Target, the DUF3168 domain-containing protein from Xanthomonadaceae (possibly one domain of it): MIETIIQSLLTAQPALAGGQVYTDVLPDPVQSPYITHRYLGGELGMTFRGPDGSEAGSVQIDCWAESAGEATTLALQVYKRLSEQNTDFAASSIRRLPSAYDLNTKLHRVSWEVAITIAIAIDQEEQS
Starting binder design: SEDEVREVIDEDGDLSLILDPKRDEDGNLVYKVDVVEFNGNVSDALRRRIAAELRAYVAENGLTDAEEIAAAFREIARRAR

In silico complex, binder last:
């Protein structure tokens, strides 16, 4: 599942944001900086689930911090992991979304929209 | 630090240059460069063309300085419009 792959990627050691990586719902209270990610949907048809078992979908990843600079630094760490991880998934498109400032929490947000494809290595179990 | 990923936003605020520092076999600093669209005002085709042109320019000229790469990015992005 794409959400589980993203969670594992971002919490792999050294964990980003000190391991404060959440899905749609935040703990109360939550400490900054933190990352949230949300599945935006995908096209799950026969062409995307061919014989190799691949799936495709999109995720929004939001990096929250007390300054724009800190949020950007965290977002760039996320970008690096997305762009370097190729064994379990492919990030075919990474788009920067408009930055934001949340007046209620006084946190800055820097965000990516990421198109993810998951591939399954079928031959590993038959080869030693 | 010089090992951290950096972002340079173009003058129009439509594109970001991502500079990912790497080390070659001799330990010299080189950059992997990517261009991402920012704010949705740039077509994906234009973004890909700017990224490809920048990568070719960096490779052909052996650019290893982040500020030189940023300057090339700004010029290529400006020219492509």
């Amino acid at each position: 599942m794409i959400e589980t792959i993203i969670q594992s990627l971002l919490t792999a050691q050294p964990a980003l944001a000190g391991g404060q990586v959440y899905t749609d719902v935040l703990p109360d209270p939550v400490q900054s900086p933190y990352i949230t990610h949300r599945y935006l949907g995908g096209e799950l048809g026969m062409t995307f689930r061919g014989p190799d078992g691949s799936e495709a979908g999109s995720v929004q990843i939001d990096c929250w911090a007390e300054s724009a600079g800190e949020a950007t630094t965290l977002a760039l760490q996320v970008y690096k992991r997305l762009s370097e991880q190729n064994t379990d998934f492919a990030a075919s498109s990474i788009r920067r979304l408009p930055s934001a400032y949340d007046l209620n929490t006084k946190l800055h947000r820097v965000s990516w929209e990421v198109a993810i494809t998951i591939a399954i290595a079928i031959d590993q179990e038959e080869q030693s | 630090s010089e090992d951290e990923v950096r972002e340079v936003i173009d003058e129009d605020g439509d594109l970001s240059l991502i500079l990912d520092p790497k080390r070659d076999e001799d330990g010299n600093l080189v950059y992997k460069v990517d261009v991402v669209e920012f704010n949705g005002n740039v077509s994906d085709a234009l973004r890909r063309r700017i990224a490809a042109e920048l990568r070719a320019y960096v490779a052909e000229n052996g650019l290893t300085d982040a500020e030189e790469i940023a300057a090339a990015f700004r010029e290529i992005a400006r020219r492509a419009r």

Everything here is computed: the structures and the verdicts of better or worse come from a prediction model's view of the interface, and no assay has measured them.

## Asp20, Lys22 and Glu37

What happens to the starting design, the first current lead, with phenylalanine in place of Asp20, glutamate in place of Lys22 and phenylalanine in place of Glu37? All three sit on binder strands. Asp20 forms a salt bridge with the target's Lys80, Lys22 with its Glu84, and Glu37 with its Arg95; Glu37 also shares a backbone-to-backbone hydrogen bond with Arg96.

The variant is predicted to bind much worse, so the lead stays. The model finds no reliable placement, leaving no new contacts to read. A likely reason is charge: all three salt bridges lose their binder partner.

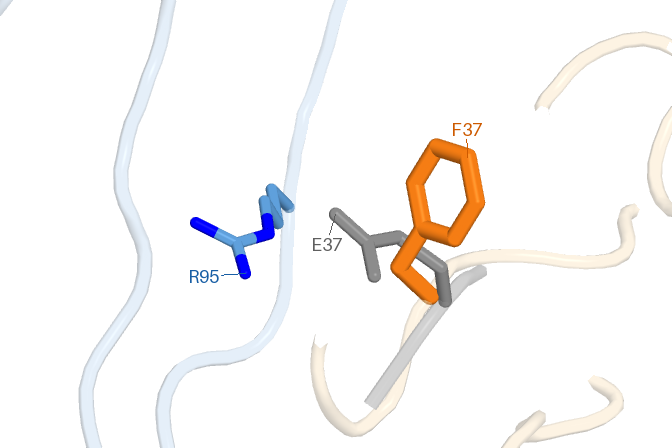
Close-up of phenylalanine in place of Glu37, near the target's Arg95; the old side chain is gray, the new one orange and the target's residues blue. Only one of the repeated predictions is pictured each time, with dashes for its possible hydrogen bonds; the text counts only contacts that most of the models share.

## Asp3, Lys22 and Glu37

Can the same lead take glutamate in place of Asp3, leucine in place of Lys22 and glutamine in place of Glu37? Asp3, in a loop, has no steady contact with the target. Lys22 and Glu37 hold the salt bridges to Glu84 and Arg95.

Computed binding goes down sharply, and the lead is kept. Again the binder has no trustworthy position. Leucine and glutamine are uncharged, so neither can replace the salt bridge it removes, which probably contributes.

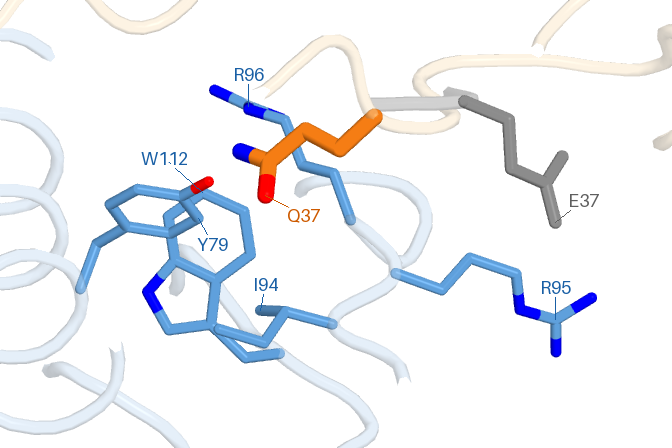
Close-up of glutamine in place of Glu37, laid onto the earlier design's pose, with the target's Tyr79, Ile94, Arg95, Arg96 and Trp112.

## Glu7, Ile18 and Asp20

What if arginine stands in place of Glu7, leucine in place of Ile18 and alanine in place of Asp20? On the first strand, Glu7 packs against the target's Leu76 and pairs with Arg96. On the second, Ile18 rests on Leu76 and Tyr79, while Asp20 pairs with Lys80.

The modelled interaction gets far weaker, and the lead does not change. No dependable pose emerges. Arginine at position 7 would bring a positive charge towards the target's positive Arg96, a plausible part of the trouble, though the mutations cannot be separated.

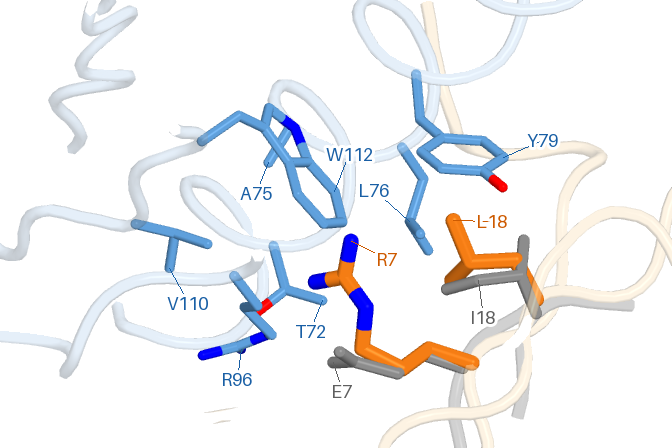
Close-up of arginine in place of Glu7 and leucine in place of Ile18, laid onto the earlier design's pose, with the target's Thr72, Ala75, Leu76, Tyr79, Arg96, Val110 and Trp112.

## Ile18 and Glu37

How does the lead respond to glutamate in place of Ile18 and proline in place of Glu37? Ile18 offers an oily side chain to Leu76 and Tyr79; Glu37 offers its charge to Arg95 and its backbone to Arg96.

This variant is predicted to bind much worse and is dropped. The model cannot place it with confidence. Glutamate would set a charge against an oily part of the target, which may well be costly, but proline's share is unknown.

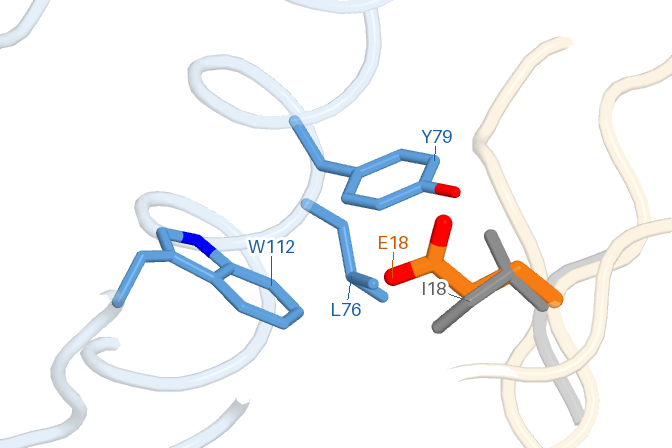
Close-up of glutamate in place of Ile18, laid onto the earlier design's pose, with the target's Leu76, Tyr79 and Trp112.

## Glu7, Glu37 and Asn39

Do serine in place of Glu7, lysine in place of Glu37 and glutamine in place of Asn39 suit the target? Glu7 and Glu37 pair with Arg96 and Arg95. Asn39, in the loop after the third strand, only grazes Arg96 and Pro98.

Computed binding falls steeply, so the lead survives. No new contacts can be trusted. Both acids are gone, and lysine would add a positive charge near Arg95; that is the likeliest chemical objection.

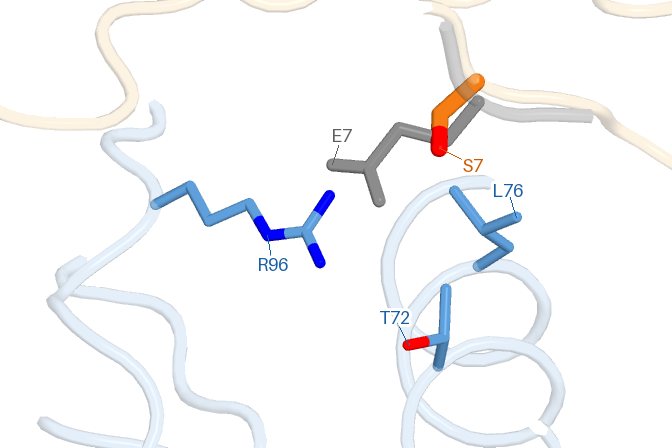
Close-up of serine in place of Glu7, with the target's Thr72, Leu76 and Arg96.

## Ile18, Glu37 and Gly40

What do methionine in place of Ile18, arginine in place of Glu37 and lysine in place of Gly40 do? Ile18 packs on Leu76 and Tyr79, Glu37 pairs with Arg95, and Gly40, in a loop, lightly touches Arg95.

The modelled interaction is essentially unchanged, and the lead is retained. Met18 now reaches Tyr79 and Trp112. Arg37 and Lys40 both lie against Arg95 despite their like charge, and position 37 keeps its backbone bond to Arg96. Elsewhere some contacts appear and others vanish, so gains and losses may roughly cancel.

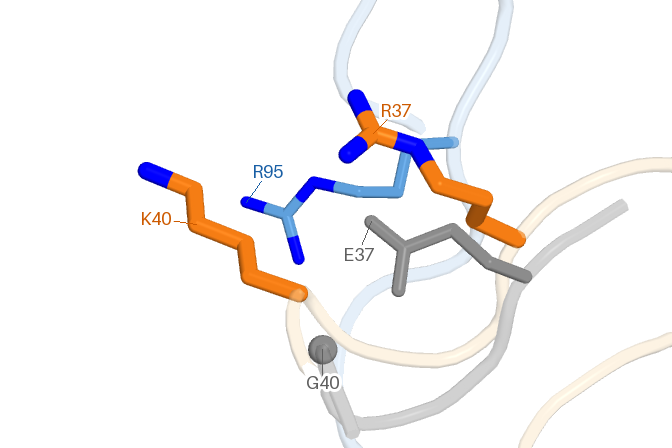
Close-up of arginine in place of Glu37 and lysine in place of Gly40, with the target's Arg95.

## Val5, Val36 and Glu37

What follows from proline in place of Val5, isoleucine in place of Val36 and proline in place of Glu37? Val5, in a loop, packs on Leu76 and Lys80; Val36, on the third strand, packs on Tyr79; Glu37 has its salt bridge to Arg95.

This variant is predicted to bind better and becomes the current lead. Pro5 keeps Leu76, Ile36 covers Tyr79 and Arg95, and Pro37 keeps the backbone bond to Arg96 without the salt bridge. The unchanged Phe38 also gains Leu97. Isoleucine's larger oily side chain may help, but the three mutations share the credit.

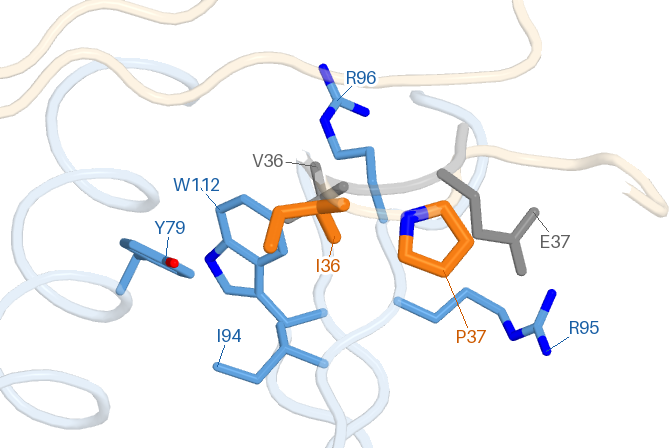
Close-up of isoleucine in place of Val36 and proline in place of Glu37, with the target's Tyr79, Ile94, Arg95, Arg96 and Trp112.

## Glu4 and Val8

Can residues without steady target contacts matter? Here glutamine stands in place of Glu4, in a loop, and phenylalanine in place of Val8, on the first strand.

Computed binding goes up, and this variant takes over as the lead. Gln4 lightly touches Thr73 and Gln77; Phe8 still makes no steady contact. Ile18, itself unaltered, now also packs on Trp112. That added oily contact may explain part of the gain, though not which mutation brings it about.

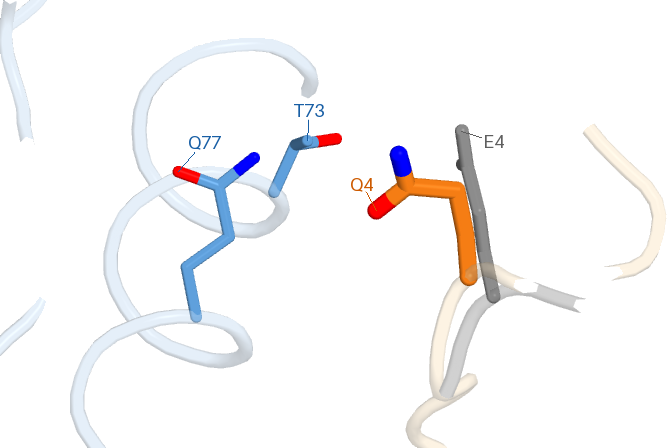
Close-up of glutamine in place of Glu4, with the target's Thr73 and Gln77.

## Asn39, Leu46 and Ala56

What if proline stands in place of Asn39, glutamate in place of Leu46 and arginine in place of Ala56? Asn39 just brushes Pro98. Leu46 and Ala56, on the binder's first helix, have no steady contact with the target.

The variant is predicted to bind much worse, and the lead holds. Its pose is unreliable. Since Leu46 is away from the target, swapping its oily side chain for a charge may disturb the binder itself, but this is only an inference.

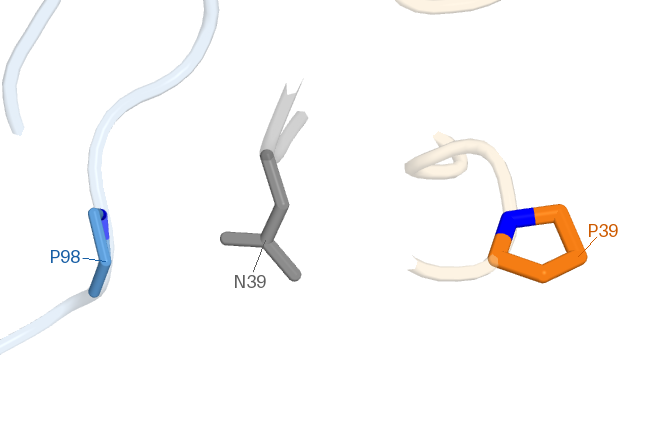
Close-up of proline in place of Asn39, laid onto the earlier design's pose, with the target's Pro98.

## Asp3, Arg6 and Asp20

How much rests on glycine in place of Asp3, asparagine in place of Arg6 and asparagine in place of Asp20? Asp3 and Arg6 make only light contact, with Lys80 and Leu76 respectively. Asp20 packs on Lys80 and forms a salt bridge with it.

The modelled interaction becomes far weaker; the lead remains. Asn20 only skims Lys80, Gly3 loses its contact, and Asn6 still touches Leu76 lightly. Ser16 loses Arg96 and Ile18 loses Trp112, although Ile36 gains Trp112. Neutral asparagine cannot form the salt bridge to Lys80, a probable part of the loss.

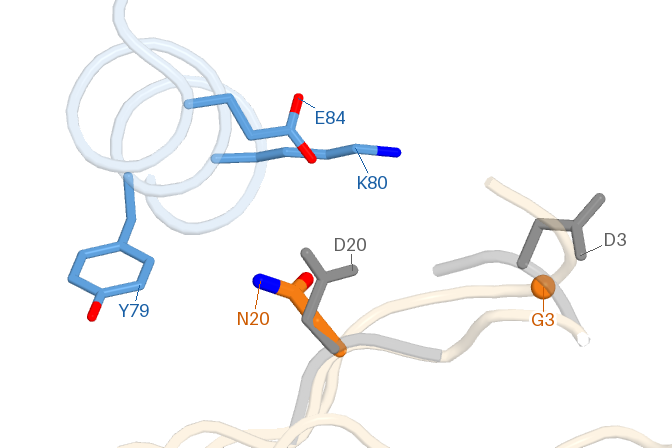
Close-up of asparagine in place of Asp20 and glycine in place of Asp3, with the target's Tyr79, Lys80 and Glu84.

## Pro5, Glu7 and Asp20

Would aspartate in place of Pro5, serine in place of Glu7 and tyrosine in place of Asp20 work? Pro5 packs on Leu76 and Lys80, Glu7 touches Leu76 and pairs with Arg96, and Asp20 pairs with Lys80.

Computed binding drops heavily, and the lead is unchanged. The model gives no firm pose. Serine and tyrosine are neutral here, so two salt bridges lose their acidic partners, a reasonable suspect.

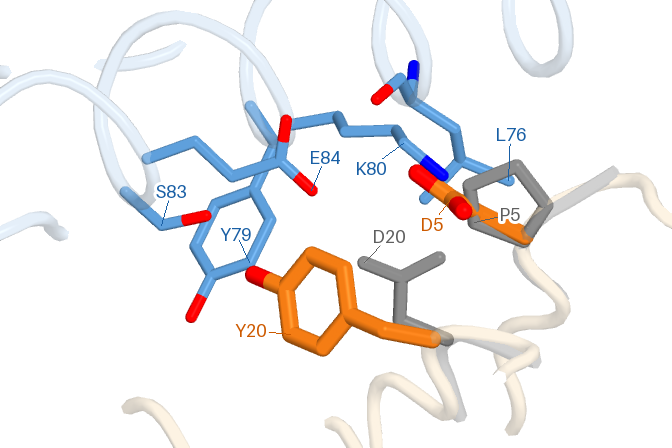
Close-up of tyrosine in place of Asp20 and aspartate in place of Pro5, laid onto the earlier design's pose, with the target's Leu76, Tyr79, Lys80, Ser83 and Glu84.

## Gln4, Pro5 and Phe38

Does a larger aromatic help, with leucine in place of Gln4, valine in place of Pro5 and tryptophan in place of Phe38? Gln4 grazes Thr73 and Gln77, Pro5 packs on Leu76 and Lys80, and Phe38, in a loop, covers Arg96, Leu97 and Pro98.

The variant is predicted to bind worse, so the lead stands. Trp38 keeps all three partners and adds a backbone hydrogen bond to Arg95; Val5 keeps its contacts, but Leu4 loses its own. Ser16, Ile18 and Pro37 also lose packing on Arg96, Trp112 and Arg95. Those losses may outweigh the gain.

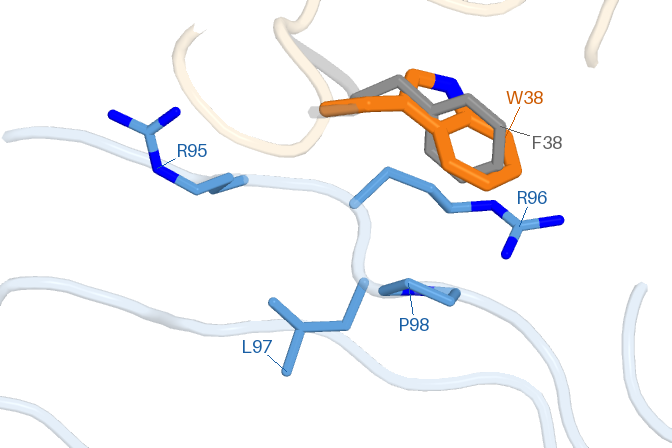
Close-up of tryptophan in place of Phe38, with the target's Arg95, Arg96, Leu97 and Pro98.

## Asp3 and Pro37

Is an acid useful near Arg95? This variant has glutamate in place of Asp3, which grazes Lys80, and aspartate in place of Pro37, which packs on Arg95 and shares a backbone bond with Arg96.

Computed binding goes down, and the lead is kept. Asp37 retains both contacts but shows no salt bridge. Glu3 loses its light touch, while Asn39 gains packing on Pro98. These small changes do not explain the result.

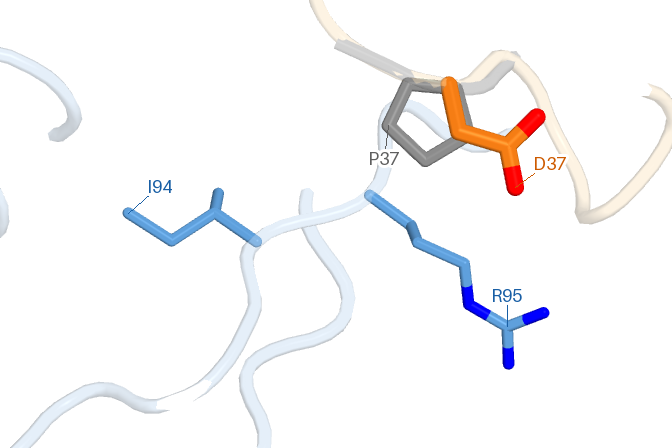
Close-up of aspartate in place of Pro37, with the target's Ile94 and Arg95.

## Lys32, Ile36 and Phe38

What changes with valine in place of Lys32, valine in place of Ile36 and tyrosine in place of Phe38? Lys32 barely meets Ser83, Ile36 packs on Tyr79 and Arg95, and Phe38 covers Arg96, Leu97 and Pro98.

The modelled interaction gets weaker, and the lead is not replaced. Tyr38 keeps its partners, Val32 loses Ser83, and Val36 keeps Tyr79 but loses Arg95. Valine's smaller side chain plausibly accounts for that last loss.

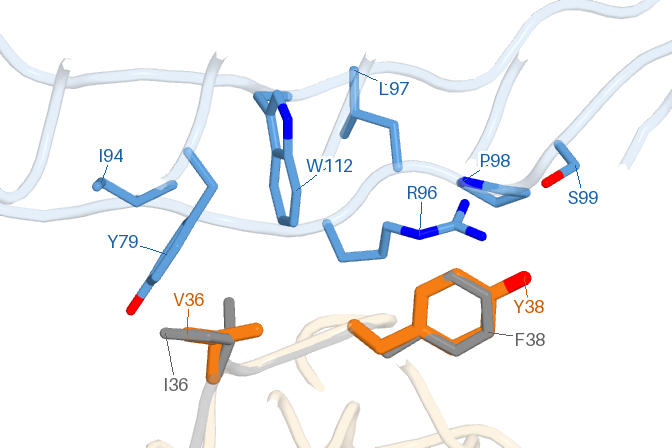
Close-up of tyrosine in place of Phe38 and valine in place of Ile36, with the target's Tyr79, Ile94, Arg96, Leu97, Pro98, Ser99 and Trp112.

## Asn39, Arg48 and Ala56

What if proline in place of Asn39 and arginine in place of Ala56 return, now with glutamine in place of Arg48? Asn39 lightly touches Pro98; the two helix residues have no steady target contact.

This variant is predicted to bind better and becomes the current lead. Pro39 packs on Arg95 and Leu97, while Pro37 gives up its packing on Arg95. The helix mutations still touch nothing steadily. Proline's nonpolar surface may suit this spot. The earlier failure with the same Pro39 and Arg56 now points towards Glu46 as its cause.

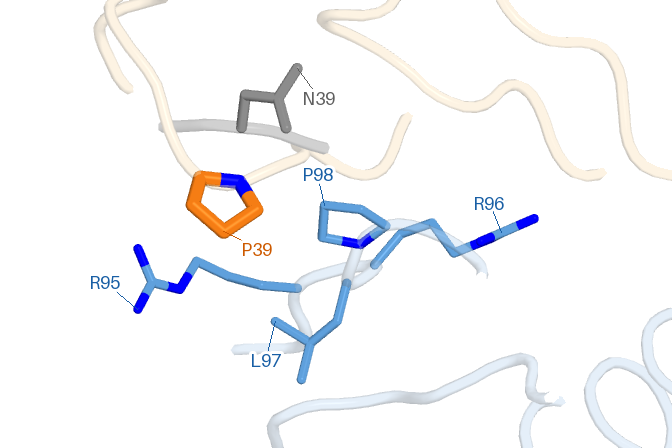
Close-up of proline in place of Asn39, with the target's Arg95, Arg96, Leu97 and Pro98.

## Pro37 and Pro39

Are the two prolines replaceable, with leucine in place of Pro37 and aspartate in place of Pro39? Pro37 holds the backbone bond to Arg96, and Pro39 packs on Arg95 and Leu97.

Computed binding goes down greatly, so the lead stays. Leu37 keeps the backbone bond and packs on Arg95, but Asp39 has no steady contact. Losing the nonpolar proline at 39 is a likely contributor, though it hardly explains so large a drop.

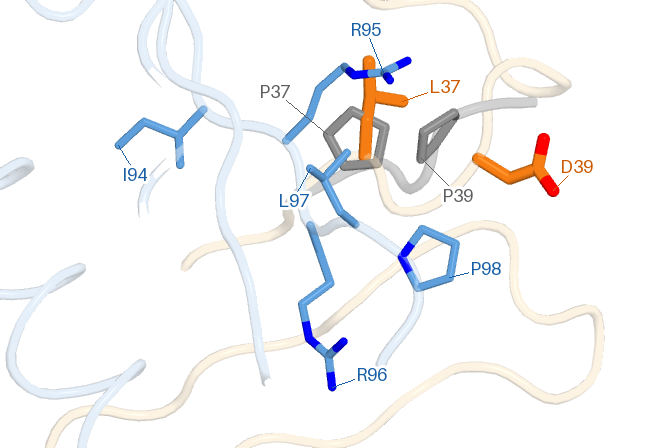
Close-up of aspartate in place of Pro39 and leucine in place of Pro37, with the target's Ile94, Arg95, Arg96, Leu97 and Pro98.

## Ile18 and Phe38

Can bigger aromatics serve at both sites, with tyrosine in place of Ile18 and tryptophan in place of Phe38? Ile18 packs on Leu76, Tyr79 and Trp112; Phe38 on Arg96, Leu97 and Pro98.

The variant is predicted to bind much worse, and the lead is retained. Tyr18 loses Trp112, and Ser16 loses Arg96. Trp38 keeps its partners, Gln4 gains a hydrogen bond to Gln77, and Ile36 gains Trp112. The contacts only partly account for the size of the fall.

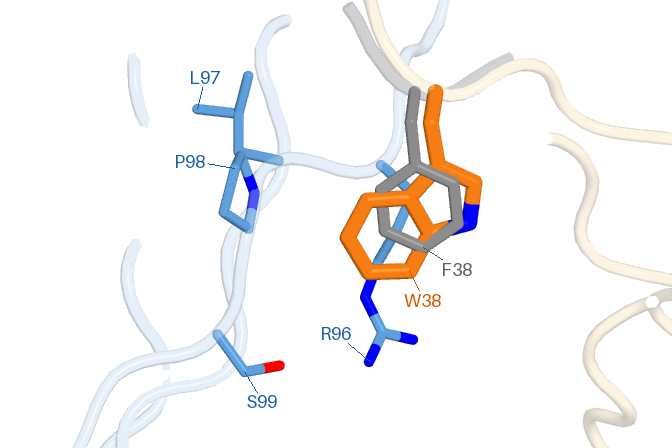
Close-up of tryptophan in place of Phe38, with the target's Arg96, Leu97, Pro98 and Ser99.

## What this target wants from a binder

Which design comes out best? It is the variant that brought in Pro39, Gln48 and Arg56, predicted to bind far better than the start.

Final binder design: SEDQPREFIDEDGDLSLILDPKRDEDGNLVYKVDVIPFPGNVSDALRQRIAAELRRYVAENGLTDAEEIAAAFREIARRAR

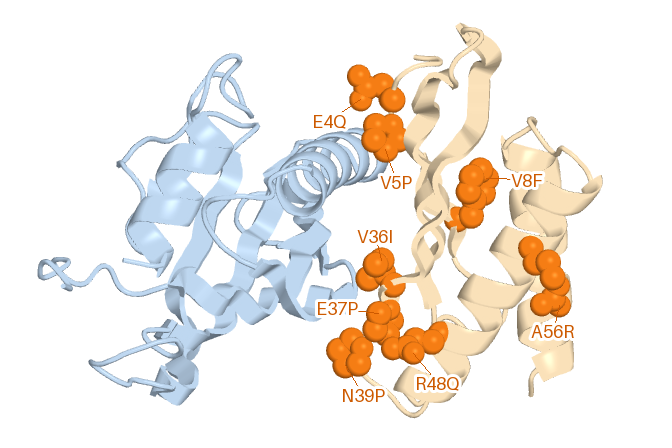
The whole final complex, with the target pale blue, the binder pale orange and the side chains that differ from the start as orange spheres.

Which positions carry the interface? The predictions favor acids at 7 and 20, facing the target's Arg96 and Lys80, and lysine at 22, facing Glu84. Every variant that changed one of these did much worse, always alongside other mutations.

Where do oily side chains belong? Isoleucine at 18 meets Leu76, Tyr79 and Trp112; methionine was tolerated once, while leucine, glutamate and tyrosine appeared only in much worse variants. Isoleucine at 36 covers Tyr79 and Arg95, and phenylalanine at 38 covers Arg96, Leu97 and Pro98. Larger or more polar aromatics at 38 kept those contacts yet never came with a gain.

What about the prolines? Those at 5, 37 and 39 arrived in improved variants, and later replacements at each did worse. At 37 the salt bridge to Arg95 proved dispensable, while the backbone bond to Arg96 persisted wherever a pose could be read.

What is best avoided? The predictions disfavor removing the charges at 7, 20 and 22, placing an acid at 18 or 39, and, more tentatively, putting a charge at helix position 46. Since no mutation was tested alone, each lesson is a lead to follow, not a proven rule.